# Fitting a nanobody to a MarR family regulator

A patch of leucines, alanines and a proline offers little side-chain polarity to steer a binder, while the acidic residues beside it need water or polar partners. This mostly helical site belongs to the target, a putative MarR family transcriptional regulator from Actinomycetes.

Target sequence: MEPDLRLDSQVCFALYSAARAAQSAYRPLLAELDLTYPQWLVLLALWEEDGLTVGALGERLHLDSGTLSPLLRRMETRGVLTRQRAETDARTVTLHLTPEGRDLRGRAGDVQRCLVPLVDLDADEAATLRDLAHRLVASTERRTLTGRNGESE

Starting nanobody: EVQLVESGGGLVQPGGSLRLSCAASGFTYPILLMSWVRQAPGKGLEWIGRIGFLGITKYNPSLKSLVTISRDNSKNTLYLQMNSLRAEDTATYYCATLTLTRGLRLREYWGQGTTVTVSS

Here is the predicted structure of the unmutated complex.
Amino acid sequence: MEPDLRLDSQVCFALYSAARAAQSAYRPLLAELDLTYPQWLVLLALWEEDGLTVGALGERLHLDSGTLSPLLRRMETRGVLTRQRAETDARTVTLHLTPEGRDLRGRAGDVQRCLVPLVDLDADEAATLRDLAHRLVASTERRTLTGRNGESE
Amino acid sequence: EVQLVESGGGLVQPGGSLRLSCAASGFTYPILLMSWVRQAPGKGLEWIGRIGFLGITKYNPSLKSLVTISRDNSKNTLYLQMNSLRAEDTATYYCATLTLTRGLRLREYWGQGTTVTVSS
């Protein structure tokens, strides 16, 4: 069977293009808040669950420590979060929103309301796309984590 | 039809104040940034400042103490309050916008300008 190598048939190119378009649309809105897109994702996670460990955040965002550590340092310097040792386990570092970081949540709805009308997908289509993308990420990570050498390769 | 219409210009005495408006119409998508730019006679364009969709402003540092920018998202109207006006503030004042279009692309639009003259 001959592989389909046409650019328009490539699911991965479609995902790449969509992610870049979305980040481009986010950029002027987030710049207004003095945030980058990765910093925005960190805030979304912490608004949902403040006090996450650095490890849990990295797993949630699919970011390794080399990417995450300088990102969090910049956010701490920016004044939107702090890093603290847990009271019950000094070996664990947790992440906590400052008052400024919490107040930015009041703008999150406005950011989303600005962008939603521009996405030419209805609610069911958007949810399906999100769920399929999550499924792709999860299955890729599960295979990598199980480390089935020779079998998978 | 996309339109940006500036208004509120005119003759004002030195030390006076003036409020300019820019009414935006015909935009299908939200306007992300709205800016004021001015051009004195025989001079180049000078950026005054901008205000984003979320209401956060940034100003030209040399003008920051003299101007206030605001917007009303419900009316798609941009405002420029100018105080303590001087002869050097005589210029044509332009409104400019940055908006999204289909496909999440950014586009810039400009108005035709309104003239402010500061003279005894």
């Amino acid at each position: 069977m001959e592989p389909d190598l046409r650019l328009d048939s490539q699911v991965c190119f479609a995902l790449y293009s969509a992610a870049r378009a979305a980040q481009s649309a986010y950029r002027p809105l987030l710049a207004e808040l003095d945030l980058t897109y990765p910093q925005w994702l960190v805030l979304l996670a912490l608004w949902e669950e403040d006090g996450l460990t650095v490890g849990a955040l990295g797993e949630r965002l699919h970011l390794d420590s080399g990417t995450l550590s300088p990102l969090l340092r910049r956010m701490e310097t920016r004044g939107v979060l702090t890093r603290q040792r847990a009271e019950t386990d000094a070996r664990t570092v947790t992440l906590h929103l400052t008052p400024e970081g919490r107040d930015l949540r009041g703008r999150a709805g406005d950011v989303q309301r600005c962008l939603v009308p521009l996405v030419d997908l209805d609610a069911d289509e958007a949810a399906t796309l999100r769920d399929l993308a999550h499924r792709l990420v999860a299955s890729t990570e599960r295979r990598t984590l199980t480390g089935r050498n020779g079998e998978s390769e | 039809e996309v339109q940006l219409v500036e208004s509120g210009g005119g003759l004002v005495q030195p030390g006076g104040s003036l409020r300019l408006s820019c009414a935006a119409s015909g935009f299908t998508y939200p306007i992300l940034l709205m800016s004021w730019v001015r051009q004195a006679p025989g001079k180049g364009l000078e950026w005054i400042g901008r205000i984003g969709f979320l209401g956060i402003t940034k100003y030209n540092p040399s003008l920051k103490s003299l101007v206030t920018i605001s917007r009303d998202n419900s009316k798609n109207t941009l405002y420029l309050q100018m105080n303590s006006l001087r002869a050097e503030d005589t210029a044509t004042y332009y409104c400019a916008t940055l908006t999204l279009t289909r496909g999440l692309r950014l586009r810039e639009y400009w108005g035709q300008g309104t003239t402010v003259t500061v003279s005894s």

Nothing here is measured: all structures and effects on binding are computed predictions. Numbering is sequential along each chain, with no antibody scheme. Each trial modifies the best design so far, called the reference.

## Trial 1: I56T

The I56T variant is predicted to bind about as well as the starting reference. In CDR2, threonine keeps isoleucine's packing and backbone hydrogen bond with target E32 and adds hydrogen bonding to that residue. The new bonds may only repay the cost of displacing water, and I56 stays.

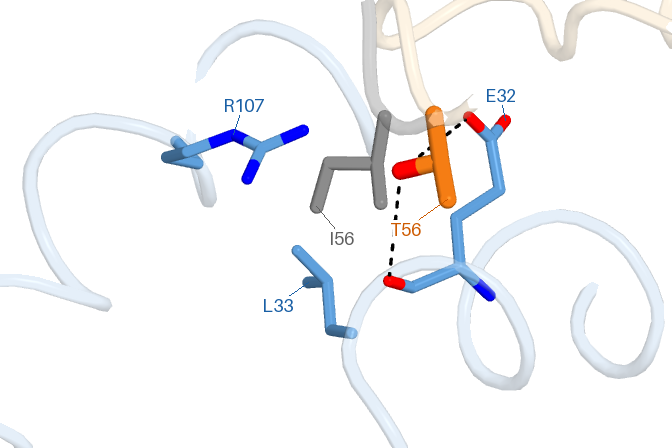
I56T near target E32, L33 and R107, with the old side chain gray, the new one orange and target residues blue. In every panel, a dashed line is a polar contact in that particular model; the description keeps to bonds found in a majority of the models.

## Trial 2: L32V

L32V is a predicted gain for binding and enters the reference. This CDR1 position rests against target P28 and L29 with either side chain, so the benefit may be indirect. Binder L98 now meets target P28, R102 leans on target D120, and G103 forms a backbone hydrogen bond with target L118, although contacts with target R107 and A21 lapse.

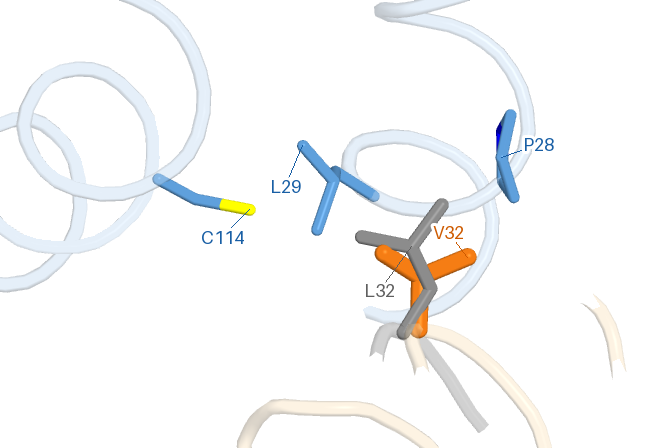
L32V beside target P28, L29 and C114.

## Trial 3: L54N

Given L54N, the variant is expected to fall far short of the reference. In CDR2, L54 lies against target E32, L33 and D110, with its backbone bonded to E32. The variant has no reliable pose, plausibly because a polar amide replaces leucine's nonpolar surface poorly.

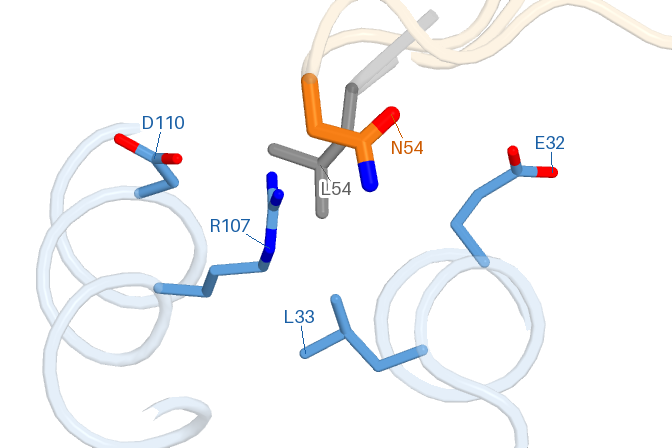
L54N among target E32, L33, R107 and D110.

## Trial 4: F53V+L54H

F53V+L54H makes a much weaker predicted binder, whose placement is uncertain. Binder F53 normally covers target L29 and C114. Valine shortens that reach while histidine makes position 54 more polar, and either could be responsible.

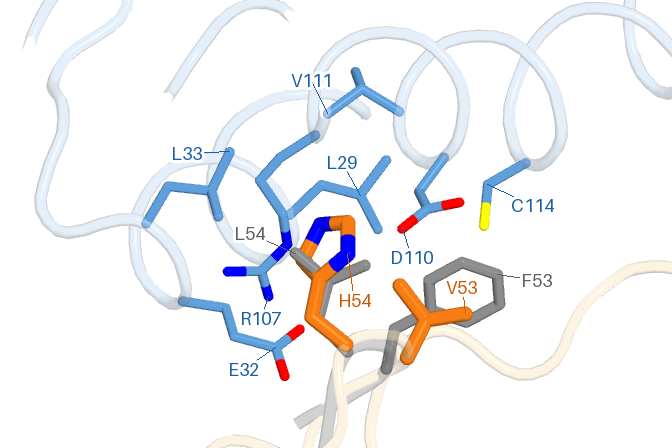
F53V+L54H with target residues including L29, E32, L33 and C114.

## Trial 5: G52E+L54V

G52E+L54V is a large computed loss for binding, leaving no dependable pose. Binder G52 only grazes target E32, where glutamate could bring crowding and repulsion. Valine may also fail to reach target L33 as leucine does.

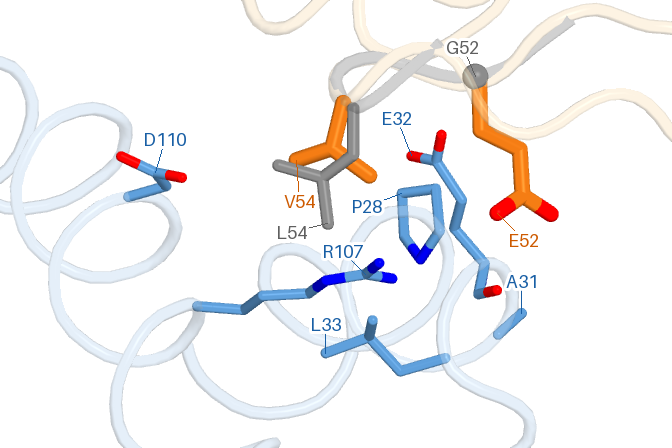
G52E+L54V overlaid on the reference pose, near target P28, E32 and L33.

## Trial 6: F53K+L100M

With F53K+L100M, binding is expected to drop far below the reference, and the pose is unresolved. Lysine brings charge to a position facing nonpolar target L29 and C114. In CDR3, flexible methionine replaces a leucine seated against target A25, L115 and L118. Their effects cannot be separated.

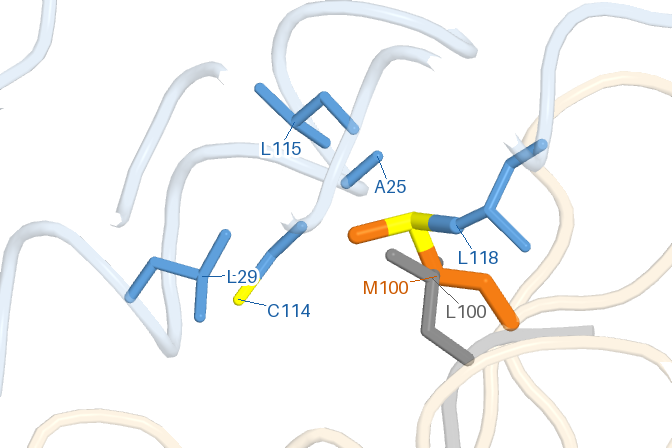
L100M with target A25, L29, C114, L115 and L118.

## Trial 7: G52D+F53L

The G52D+F53L variant is modelled as a far weaker binder that cannot be placed reliably. Leucine keeps binder position 53 hydrophobic, so suspicion falls on aspartate beside acidic target E32, though this pair cannot prove it.

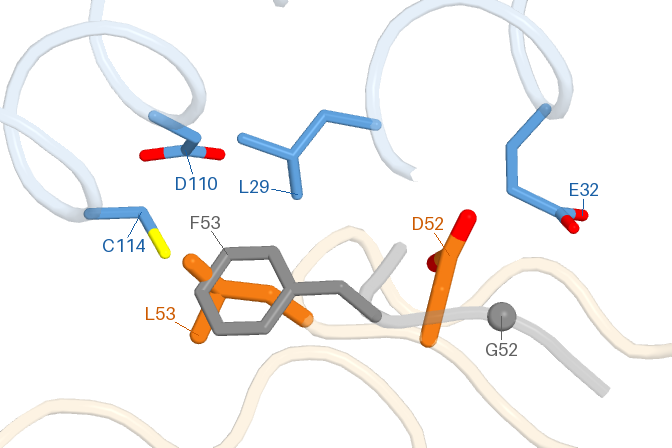
G52D+F53L near target L29, E32, D110 and C114.

## Trial 8: Y29D+L33Y

Y29D+L33Y is a predicted gain, and both CDR1 substitutions carry forward. Binder L33 has no consistent contact, whereas tyrosine lies against target P28 and hydrogen-bonds to its backbone. Aspartate largely surrenders Y29's contact with target L118. An aromatic ring suits proline's surface, making Y33 a plausible but unisolated source of the gain.

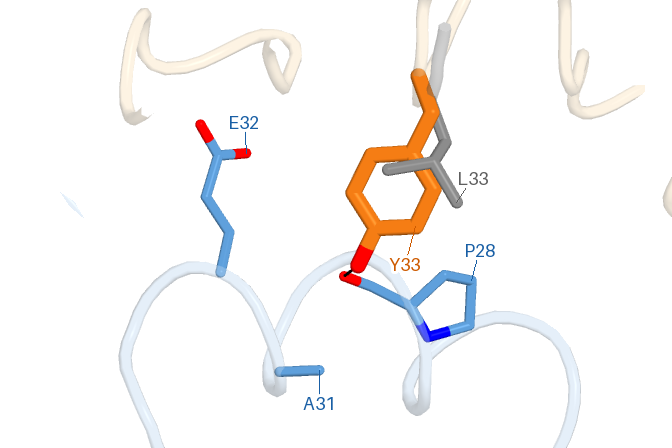
L33Y beside target P28, A31 and E32.

## Trial 9: L106F

Given L106F, the variant is expected to fall short of the reference and is set aside. In CDR3, leucine touches target P28, and phenylalanine extends that contact to S24 and A25. The broader packing does not explain the loss.

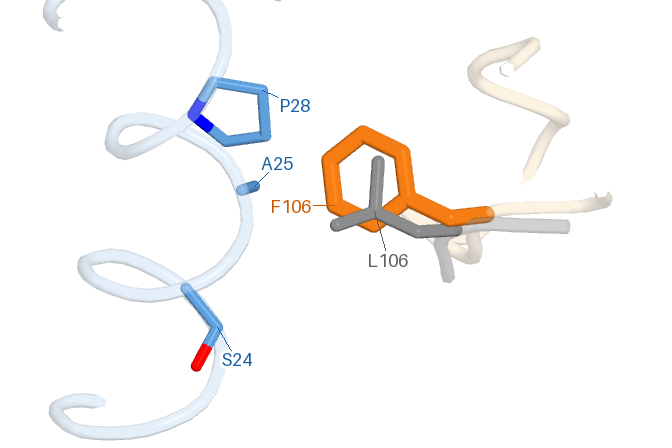
L106F against target S24, A25 and P28.

## Trial 10: V32L+I56S

V32L+I56S gives a stronger predicted binder and becomes the reference. The restored leucine still meets target P28 and L29. Serine keeps isoleucine's contacts with target E32 and adds a side-chain hydrogen bond, while binder L106 loosens from target P28. A hydroxyl suits a carboxylate, but I56T was neutral and valine previously beat leucine, so context probably matters.

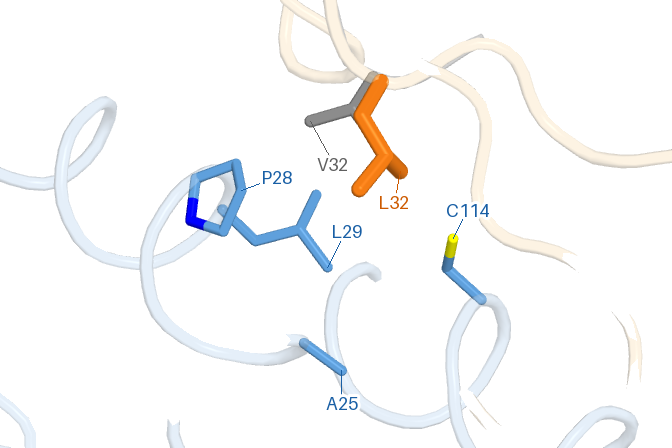
V32L among target A25, P28, L29 and C114.

## Trial 11: L32N+L100T

L32N+L100T is a heavy predicted loss, with no trustworthy pose. These binder leucines cover target P28 and L29, and A25, L115 and L118, respectively. Polar replacements probably match that hydrophobic surface poorly, although neither is tested alone.

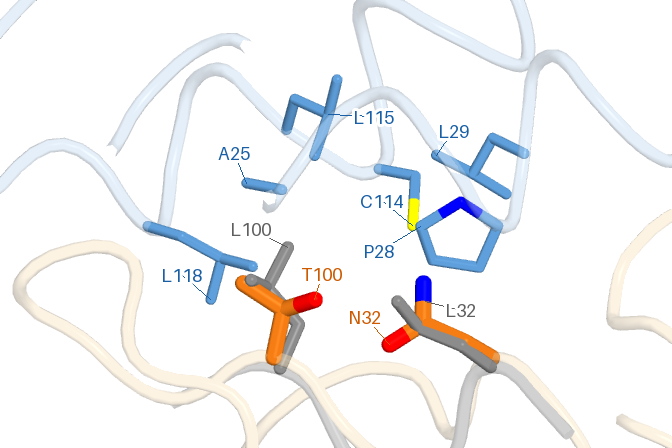
L32N+L100T with target A25, P28, L29, C114, L115 and L118.

## Trial 12: L98G+L106I

With L98G+L106I, the variant is expected to trail the reference by a wide margin. Glycine removes L98's packing against target P28, and isoleucine loses L106's light touch on target S24 and P28. Binder L32 and Y33 also release P28, suggesting that CDR3 supports CDR1's hold.

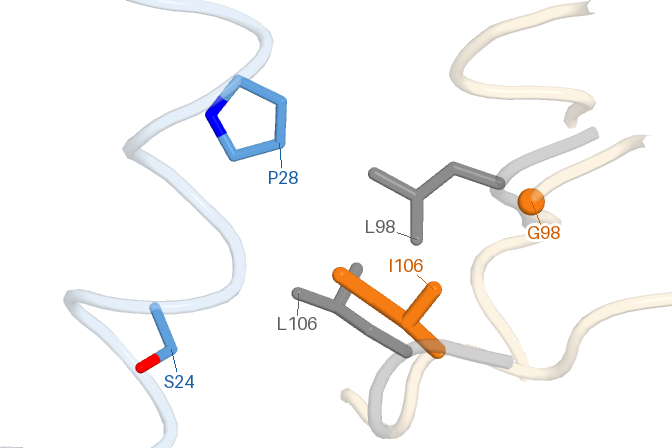
L98G+L106I near target S24 and P28.

## Trial 13: G52R

G52R yields a far weaker predicted binder with no settled pose. Arginine could complement nearby target E32, yet it fares poorly, like the variants carrying acids here. Limited room, or a need for glycine's backbone freedom, would fit all these results better than charge does.

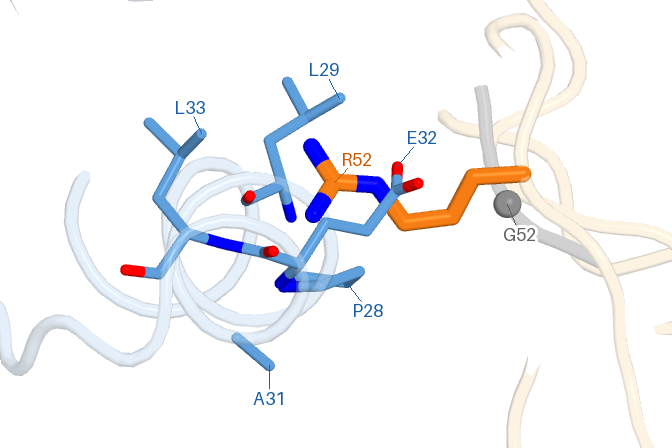
G52R overlaid on the reference pose, near target P28, A31 and E32.

## Trial 14: T101M+L106Y

T101M+L106Y is a large modelled loss for binding. Binder position 101 skims target L118 either way, while tyrosine packs against target S24 and P28 and hydrogen-bonds to the S24 backbone. However, binder L100 loses target L115, and L104 loses target A22 and its backbone bond to L118. Disturbing CDR3 may outweigh the local gains.

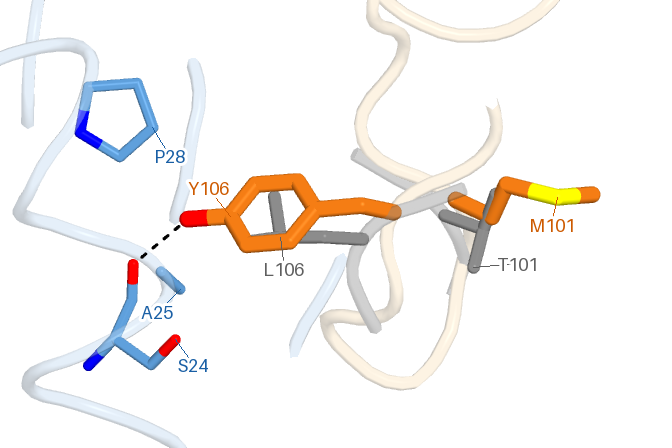
T101M+L106Y with target S24, A25 and P28.

## Trial 15: F53I

Given F53I, the variant is expected to roughly equal the reference, which keeps F53. Isoleucine retains the contact with target C114 and the backbone bond to E32, but loses L29. Binder P30 also releases target C114. Binder L54 picks up L29 and L106 regains target P28, perhaps compensating.

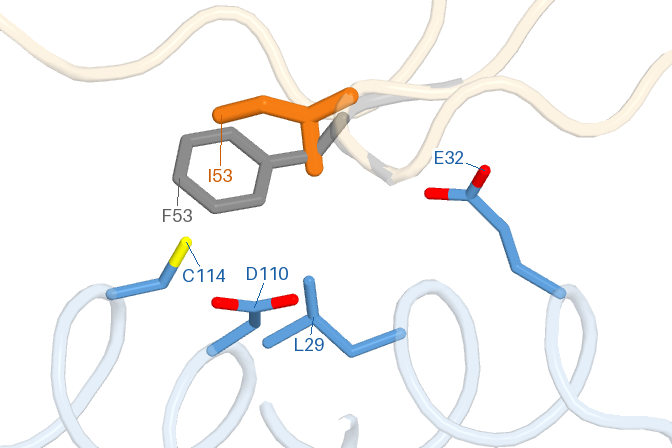
F53I beside target L29, E32, D110 and C114.

## What this target wants

The best design carries Y29D+L33Y+I56S, with position 32 back to leucine, and is predicted to bind far better than the start.

Final sequence: EVQLVESGGGLVQPGGSLRLSCAASGFTDPILYMSWVRQAPGKGLEWIGRIGFLGSTKYNPSLKSLVTISRDNSKNTLYLQMNSLRAEDTATYYCATLTLTRGLRLREYWGQGTTVTVSS

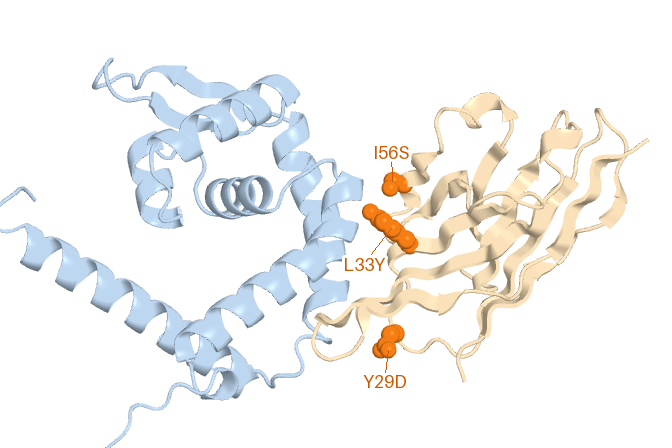
The final complex, with the target pale blue, the binder pale orange and side chains differing from the start as orange spheres.

The predictions favor hydrophobic binder side chains over the target's helices: leucine or valine at 32, phenylalanine or isoleucine at 53, and leucine at 54, 98 and 100. Binder P30 and L104, never varied, extend this packing.

Polar contacts complete the modelled interface. Binder Y33 bonds to the backbone of target P28, while S56 and the CDR2 backbone engage target E32. The backbones of binder G103 and L104 pair with target L118, and R102 forms a salt bridge with target D120.

The predictions argue against replacing binder G52, making the hydrophobic positions polar, or putting an aromatic ring at 106, even when it adds contacts.